Shaping a minibinder against cysteine dioxygenase

A methionine juts from a strand of the target, and several nonpolar side chains of the starting binder gather around it. An arginine lies next along that strand, and a helix flanks the site. The target is a cysteine dioxygenase from unclassified Gammaproteobacteria, and the minibinder has 63 residues. All structures and binding outcomes here are computed, not measured.

Target sequence: MTLSFNGKQELIRRIDAVVDGDCAKTTTQCIRDVLCELMQEHLLDLPACVYDCPPDHYARRLIHKDPNRGYTIMAMTWGPGQATPLHDHCGMWCVEAVWEGQIEVTQYELTEVDDELYCLEPRTTMRAGIGSAGTLIPPHEYHTIRNPLADRAAVTIHIYSGEMCQCAIFRPQQGDWHRREQRELQLDEA

Starting binder: MKIELEEITKEEFEEKLSEHPVQFPEIQSNSFVEIDLKTDDGEIERYLMIRVGDEKRYFRIRE

The binder's second strand pairs backbone to backbone with the target strand containing Arg123 to Arg127, while the preceding binder loop reaches the helix bearing target Arg32, Cys36 and Gln40. Each step makes a swap in the incumbent, the best design so far, and is judged against it.

Step 1. Binder Gln23, in the loop, rests against target Thr135 and Leu136. Which tag fits the predicted binding of Gln23Phe: better, worse or tie?

Result: Worse. The ring keeps both neighbors and adds target Met126 and Gly134, but binder Gln28 loses its contact with target Met39 and its hydrogen bond to the Gln40 backbone. Fitting the ring may displace the rest of the loop.

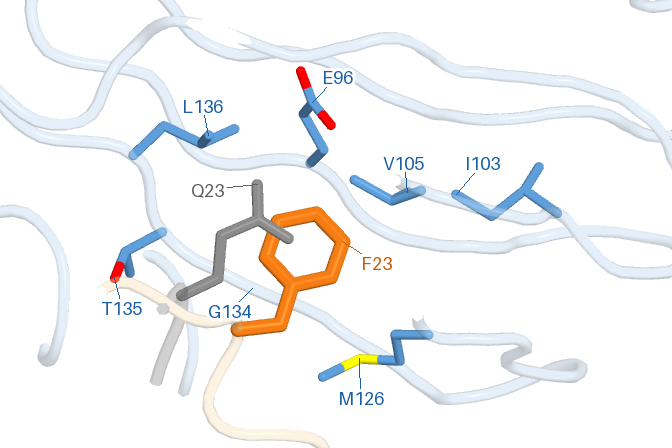
Gln23Phe near target Met126, Gly134, Thr135 and Leu136, with the old side chain gray, the new one orange and target residues blue. These views use one predicted model apiece and draw its polar contacts as dashes; a bond that most other predictions lack is treated as absent in the text.

Step 2. Binder Asp36, on the pairing strand, makes a backbone hydrogen bond with target Thr125. Is the Asp36Met variant predicted to bind more tightly than the incumbent?

Result: No, less tightly. Methionine keeps the bond and leans on Thr125, while binder Pro21 loses its backbone bond to target Gln107 and binder Glu26 leaves target Cys36. The added contact apparently does not repay those losses.

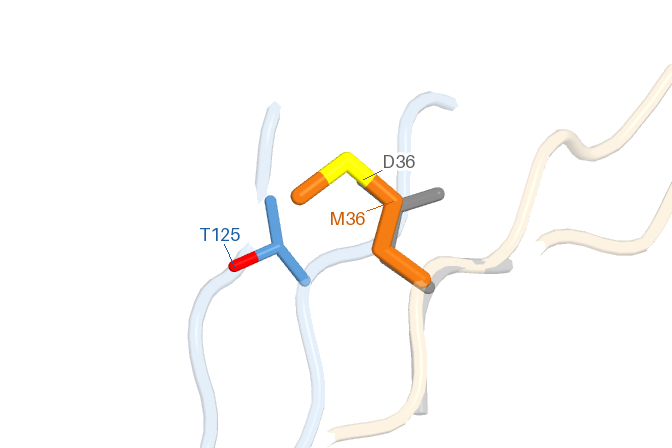
Asp36Met beside target Thr125.

Step 3. Asp36Glu lengthens the same binder residue opposite target Thr125 while preserving its charge. Is it expected to make the binder stickier?

Result: No, likely less sticky. The backbone bond stays, with no new contact for the glutamate. The binder loop trades partners, with Pro21 bonding to target Thr124 instead of Gln107 and Val22 leaving Thr124. Negative charge alone evidently cannot stand in for aspartate.

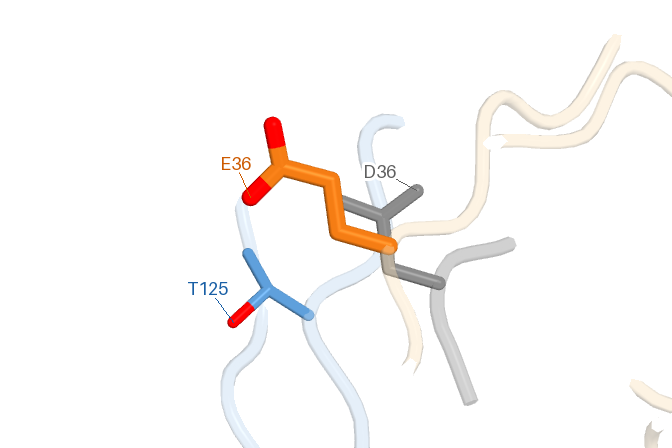
Asp36Glu beside target Thr125.

Step 4. Binder Leu37, next along the strand, lies against target Thr124. Is the predicted binding of Leu37Gln better, worse or a tie?

Result: Worse. Glutamine only grazes target Arg123 and Thr124, and binder Pro21 loses its hold on target Gln107 and Arg123. A branched, nonpolar side chain probably covers the threonine better than a polar amide does.

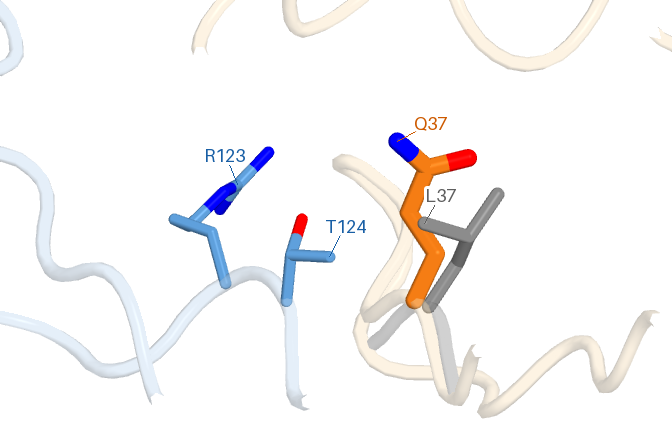
Leu37Gln with target Arg123 and Thr124.

Step 5. Binder Glu34 pairs through its backbone with target Arg127. Does the modelled Glu34Tyr variant bind more tightly than the incumbent?

Result: No, less tightly. The pairing survives, but the ring finds no additional partner. Binder Gln23 gains a hydrogen bond to target Glu96, while binder Phe24 loses its bond to target Arg32. Removing a negative charge beside an arginine is a plausible cost.

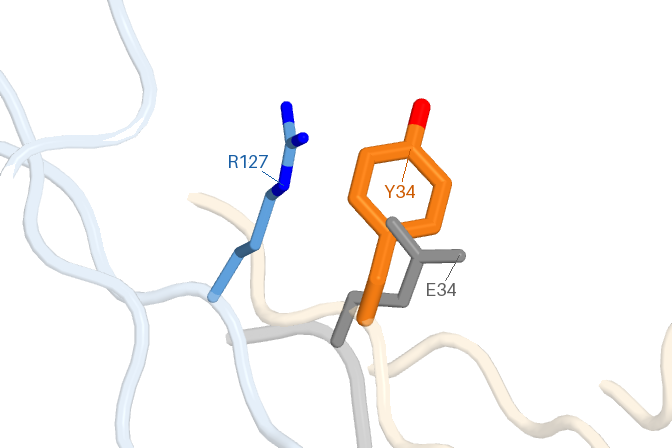
Glu34Tyr opposite target Arg127.

Step 6. Glu34Gln replaces that binder acid, opposite target Arg127, with an amide of similar size. Is the binder predicted to become stickier?

Result: No, likely less sticky. The backbone bond holds, and the only contact change is that binder Gln23 now touches target Gly134. With shape so nearly preserved, the missing charge is the likeliest cause.

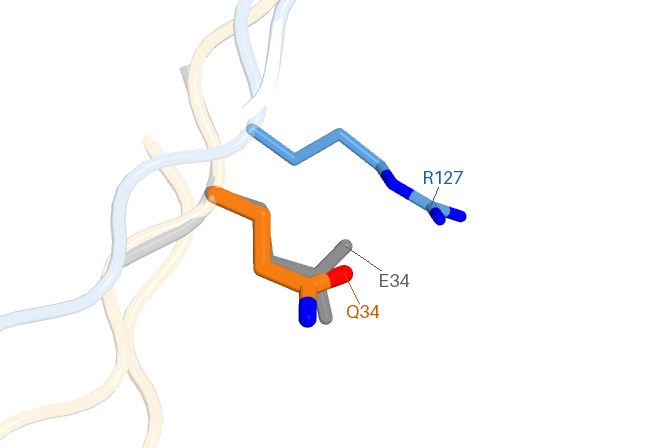
Glu34Gln opposite target Arg127.

Step 7. In the loop, binder Gln28 touches target Met39, Gln40 and Gly131. It hydrogen bonds to the Gln40 backbone and pairs its own backbone with Gly131. How should Gln28Ala be tagged for predicted binding: better, worse or tie?

Result: Better, and Ala28 is carried forward. Alanine still touches Gln40 and Gly131 and keeps the backbone pairing. It gives up Met39 and the bond to Gln40, and binder Lys38 and Asp40 each lose a polar link to target Arg123. These losses do not explain the gain, though a small side chain may let the loop settle more easily.

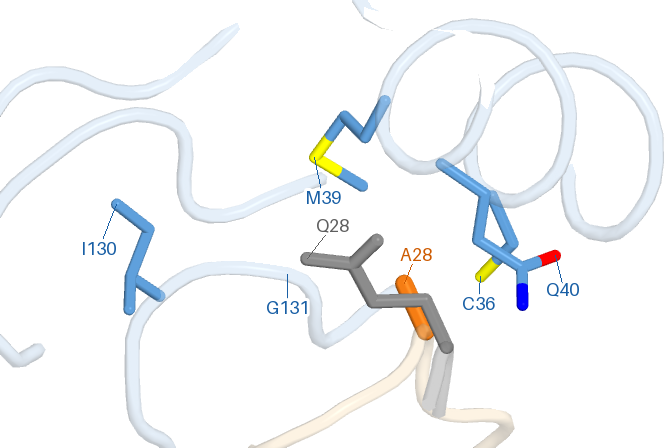
Gln28Ala among target Cys36, Met39, Gln40 and Gly131.

Step 8. On the strand, binder Phe32 lies over target Gln102, Ala128 and Gly129, with a backbone bond to Gly129. Is the Phe32Trp variant expected to bind more tightly than the incumbent?

Result: Yes, more tightly, so Trp32 joins Ala28 in the incumbent. Tryptophan keeps those contacts and extends to target Arg127. Binder Ser29 also gains a backbone bond to target Gln40, and binder Gln23 reaches target Met126. The small alanine and glycine probably leave a shallow surface that the broader ring covers well.

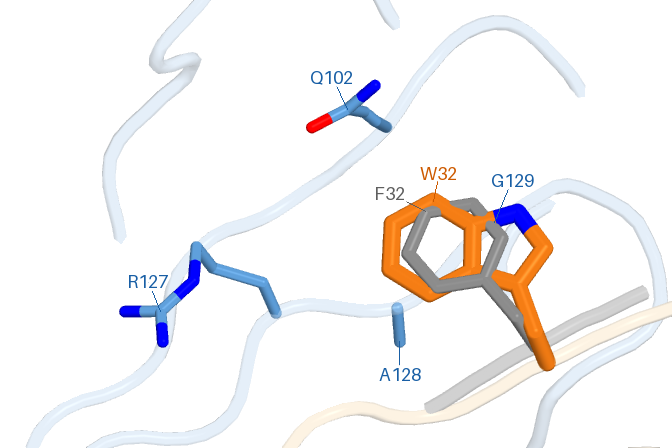
Phe32Trp with target Gln102, Arg127, Ala128 and Gly129.

Step 9. Its binder neighbor Val33 sits against target Met126. Is Val33Phe predicted to make the binder stickier?

Result: No, likely less sticky. The ring leaves Met126 and merely brushes target Arg127 and Ala128. Binder Val22 also loses Met126, although binder Ile35 gains target Thr124. The space beside the methionine seems to fit a compact side chain but not a ring.

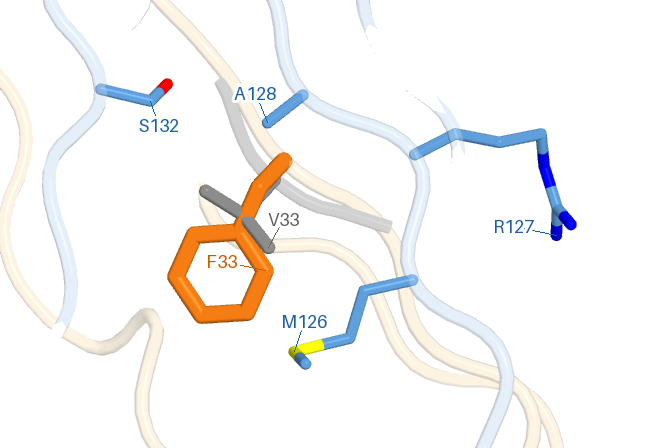
Val33Phe near target Met126, Arg127 and Ala128.

Step 10. Binder Asp36 still pairs with the backbone of target Thr125. Does Asp36Trp earn a predicted better, worse or tie?

Result: Tie, so Asp36 stays. Tryptophan keeps the pairing and lies across target Thr125 and Arg127, while binder Val33 gains target Ala128. Its broad contact may make up for the aspartate in a way that methionine and glutamate did not, although those were tried in the starting design.

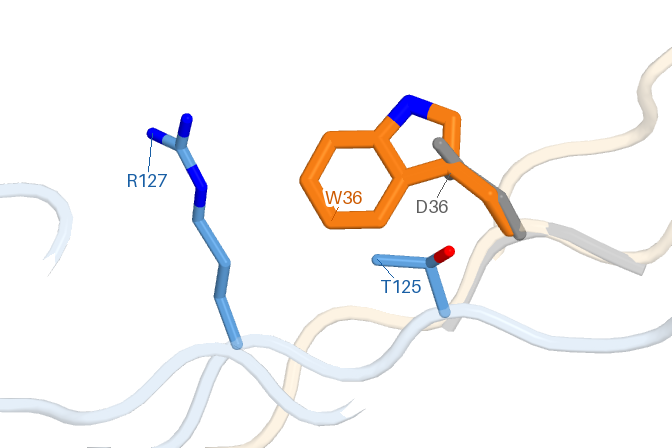
Asp36Trp with target Thr125 and Arg127.

Step 11. Binder Glu26, in the loop, touches target Arg32 and Cys36, pairs its backbone with target Ala133, and sits near the like charge of target Asp33. Is the Glu26Asp variant computed to bind more tightly than the incumbent?

Result: No, less tightly. Aspartate keeps Arg32 and Ala133 and remains near Asp33, but leaves Cys36, which binder Ala28 now touches. Binder Ser29, Ser31 and Val33 each lose a contact. The shorter side chain may sit less well along the helix without escaping the repulsion.

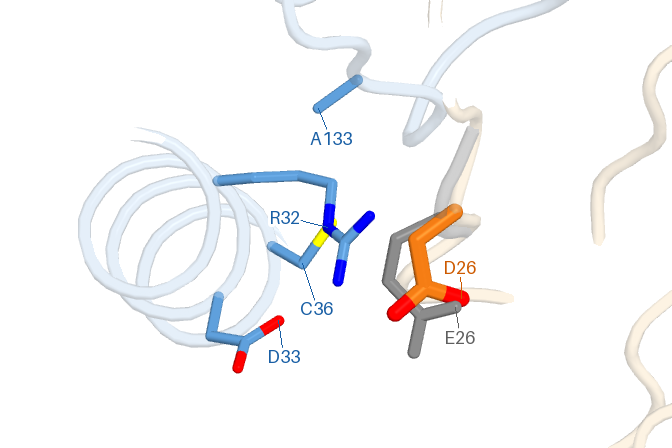
Glu26Asp with target Arg32, Asp33, Cys36 and Ala133.

Step 12. Binder Arg46, on the third strand, has no lasting contact with the target. Is Arg46Gln expected to make the binder stickier?

Result: No, likely unchanged, and Arg46 stays. Glutamine makes no lasting contact either, so this position probably lies too far out to matter much.

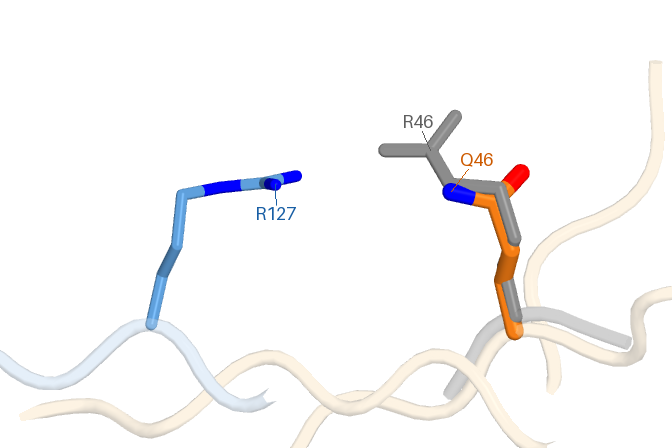
Arg46Gln with target Arg127.

Step 13. Binder Leu37 continues to cover target Thr124. Which tag suits the predicted binding of Leu37Arg: better, worse or tie?

Result: Worse. Arginine still touches Thr124, but binder Val22 loses both Thr124 and target Met126, despite new loop contacts with target Gln107 and Lys25. As with glutamine, a polar group seems to disturb this nonpolar cluster, and a positive charge near target Arg123 may add to the cost.

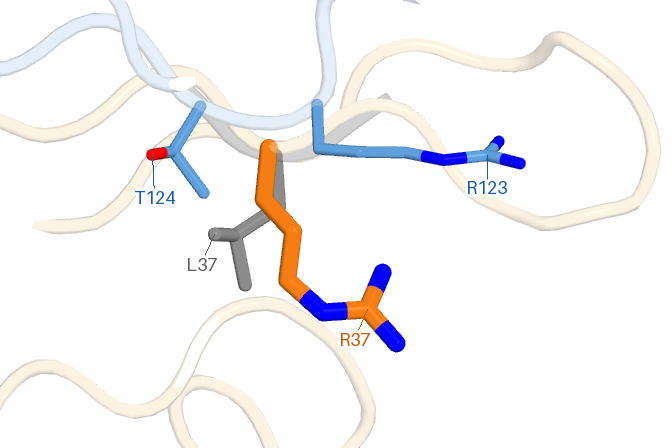
Leu37Arg with target Arg123 and Thr124.

Step 14. In the present incumbent, binder Glu34 rests on target Arg127 and forms a salt bridge with it, in addition to the backbone bond. Does the modelled Glu34Asp variant bind more tightly than the incumbent?

Result: No, about as tightly, and Glu34 stays. Aspartate preserves all three interactions, though binder Val22 and Gln23 slip off target Met126. Together with the tyrosine and glutamine outcomes, this suggests that charge matters more here than length.

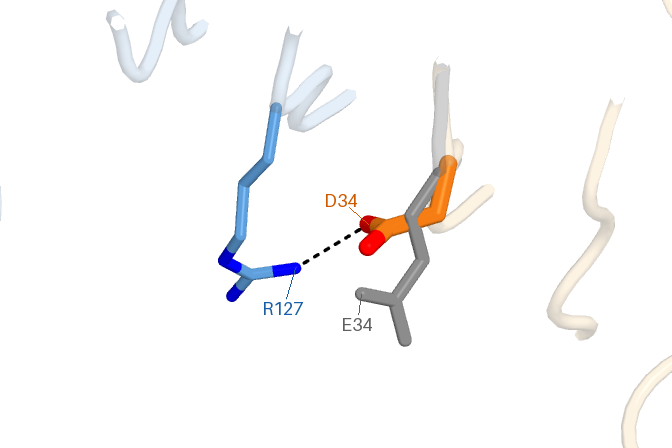
Glu34Asp opposite target Arg127.

Step 15. Glu34Gly removes the binder side chain that forms this salt bridge with target Arg127. Is the binder predicted to become stickier?

Result: No, likely far less sticky. Only the backbone bond to Arg127 remains, and binder Gln23 loses a backbone bond to target Gln107. Glycine gives up both charge and side-chain contact, and its flexibility probably loosens the strand too, which would account for the large drop.

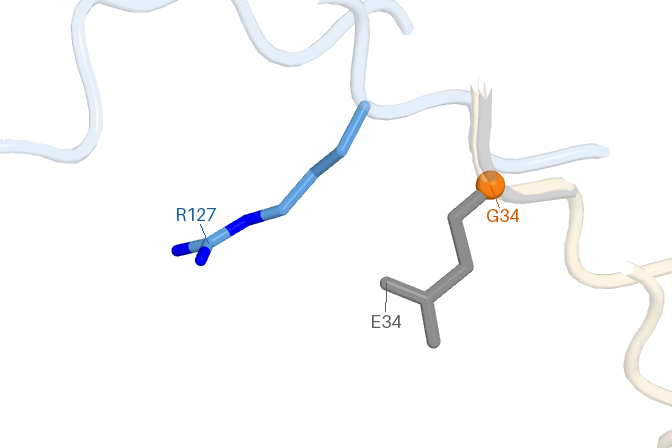
Glu34Gly opposite target Arg127.

Step 16. At the start of the loop, binder Pro21 touches target Arg123 and His140 and makes a backbone bond to target Thr124. Is the predicted tag for Pro21His better, worse or tie?

Result: Better, and His21 enters the incumbent. Histidine keeps only the His140 contact. Binder Gln23 gains target Ile137 but loses its bonds to target Glu96 and Gln107. The two histidine rings may fit together well, or the loop may relax without proline; the contacts do not settle why.

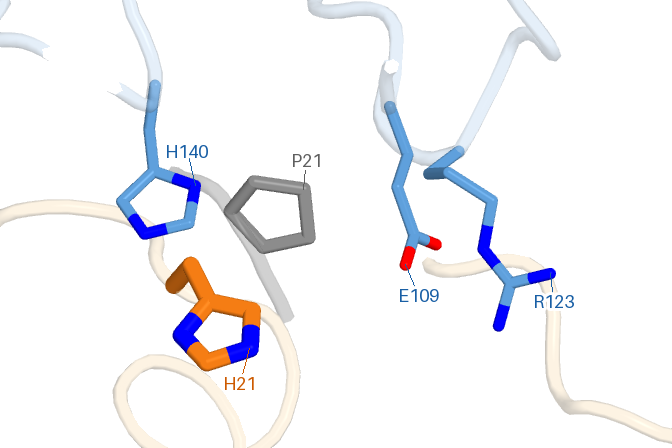
Pro21His near target Glu109, Arg123 and His140.

Step 17. With His21 in place, binder Glu26 still touches target Arg32 and Cys36, pairs with Ala133 and lies near Asp33. Is the Glu26Asp variant now predicted to bind more tightly than the incumbent?

Result: No, far less tightly. Aspartate retains every one of those contacts this time, so they do not explain the drop, and losing Cys36 cannot be the general cause. Both attempts point to a preference for the longer side chain, perhaps because it has more freedom to place its charge away from Asp33.

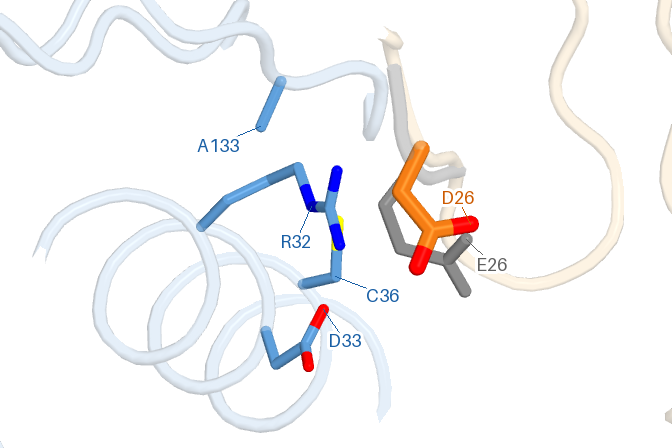
Glu26Asp in the His21 design, with target Arg32, Asp33, Cys36 and Ala133.

The best design overall is Pro21His+Gln28Ala+Phe32Trp. Its predicted binding is far better than that of the starting design, and its interface is modelled with confidence.

Final binder: MKIELEEITKEEFEEKLSEHHVQFPEIASNSWVEIDLKTDDGEIERYLMIRVGDEKRYFRIRE

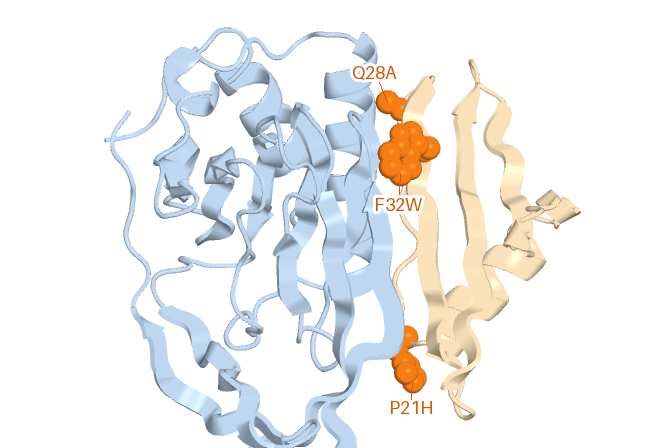
The whole final complex, with the target pale blue, the binder pale orange and the side chains that differ from the start as orange spheres.

What does this target want from a binder? The predictions favor a strand that pairs through binder positions 32, 34, 36 and 38 with target Gly129, Arg127, Thr125 and Arg123. Along it they favor a broad tryptophan at 32, a compact valine at 33 against target Met126, an acid of either length at 34 facing target Arg127, and a nonpolar leucine at 37 over target Thr124. Aspartate serves at 36, where it also forms a salt bridge with Arg127 in the final model, and tryptophan does about as well. In the binder loop, they favor histidine at 21 beside target His140, glutamate at 26 against the helix, and a small alanine at 28.

The predictions argue against phenylalanine at binder positions 23 and 33, aspartate at 26, methionine or glutamate at 36, polar or positive side chains at 37, and uncharged residues at 34, above all glycine. Extra contacts alone are a poor guide, since a swap that touches more of the target can still cost the binder its fit elsewhere.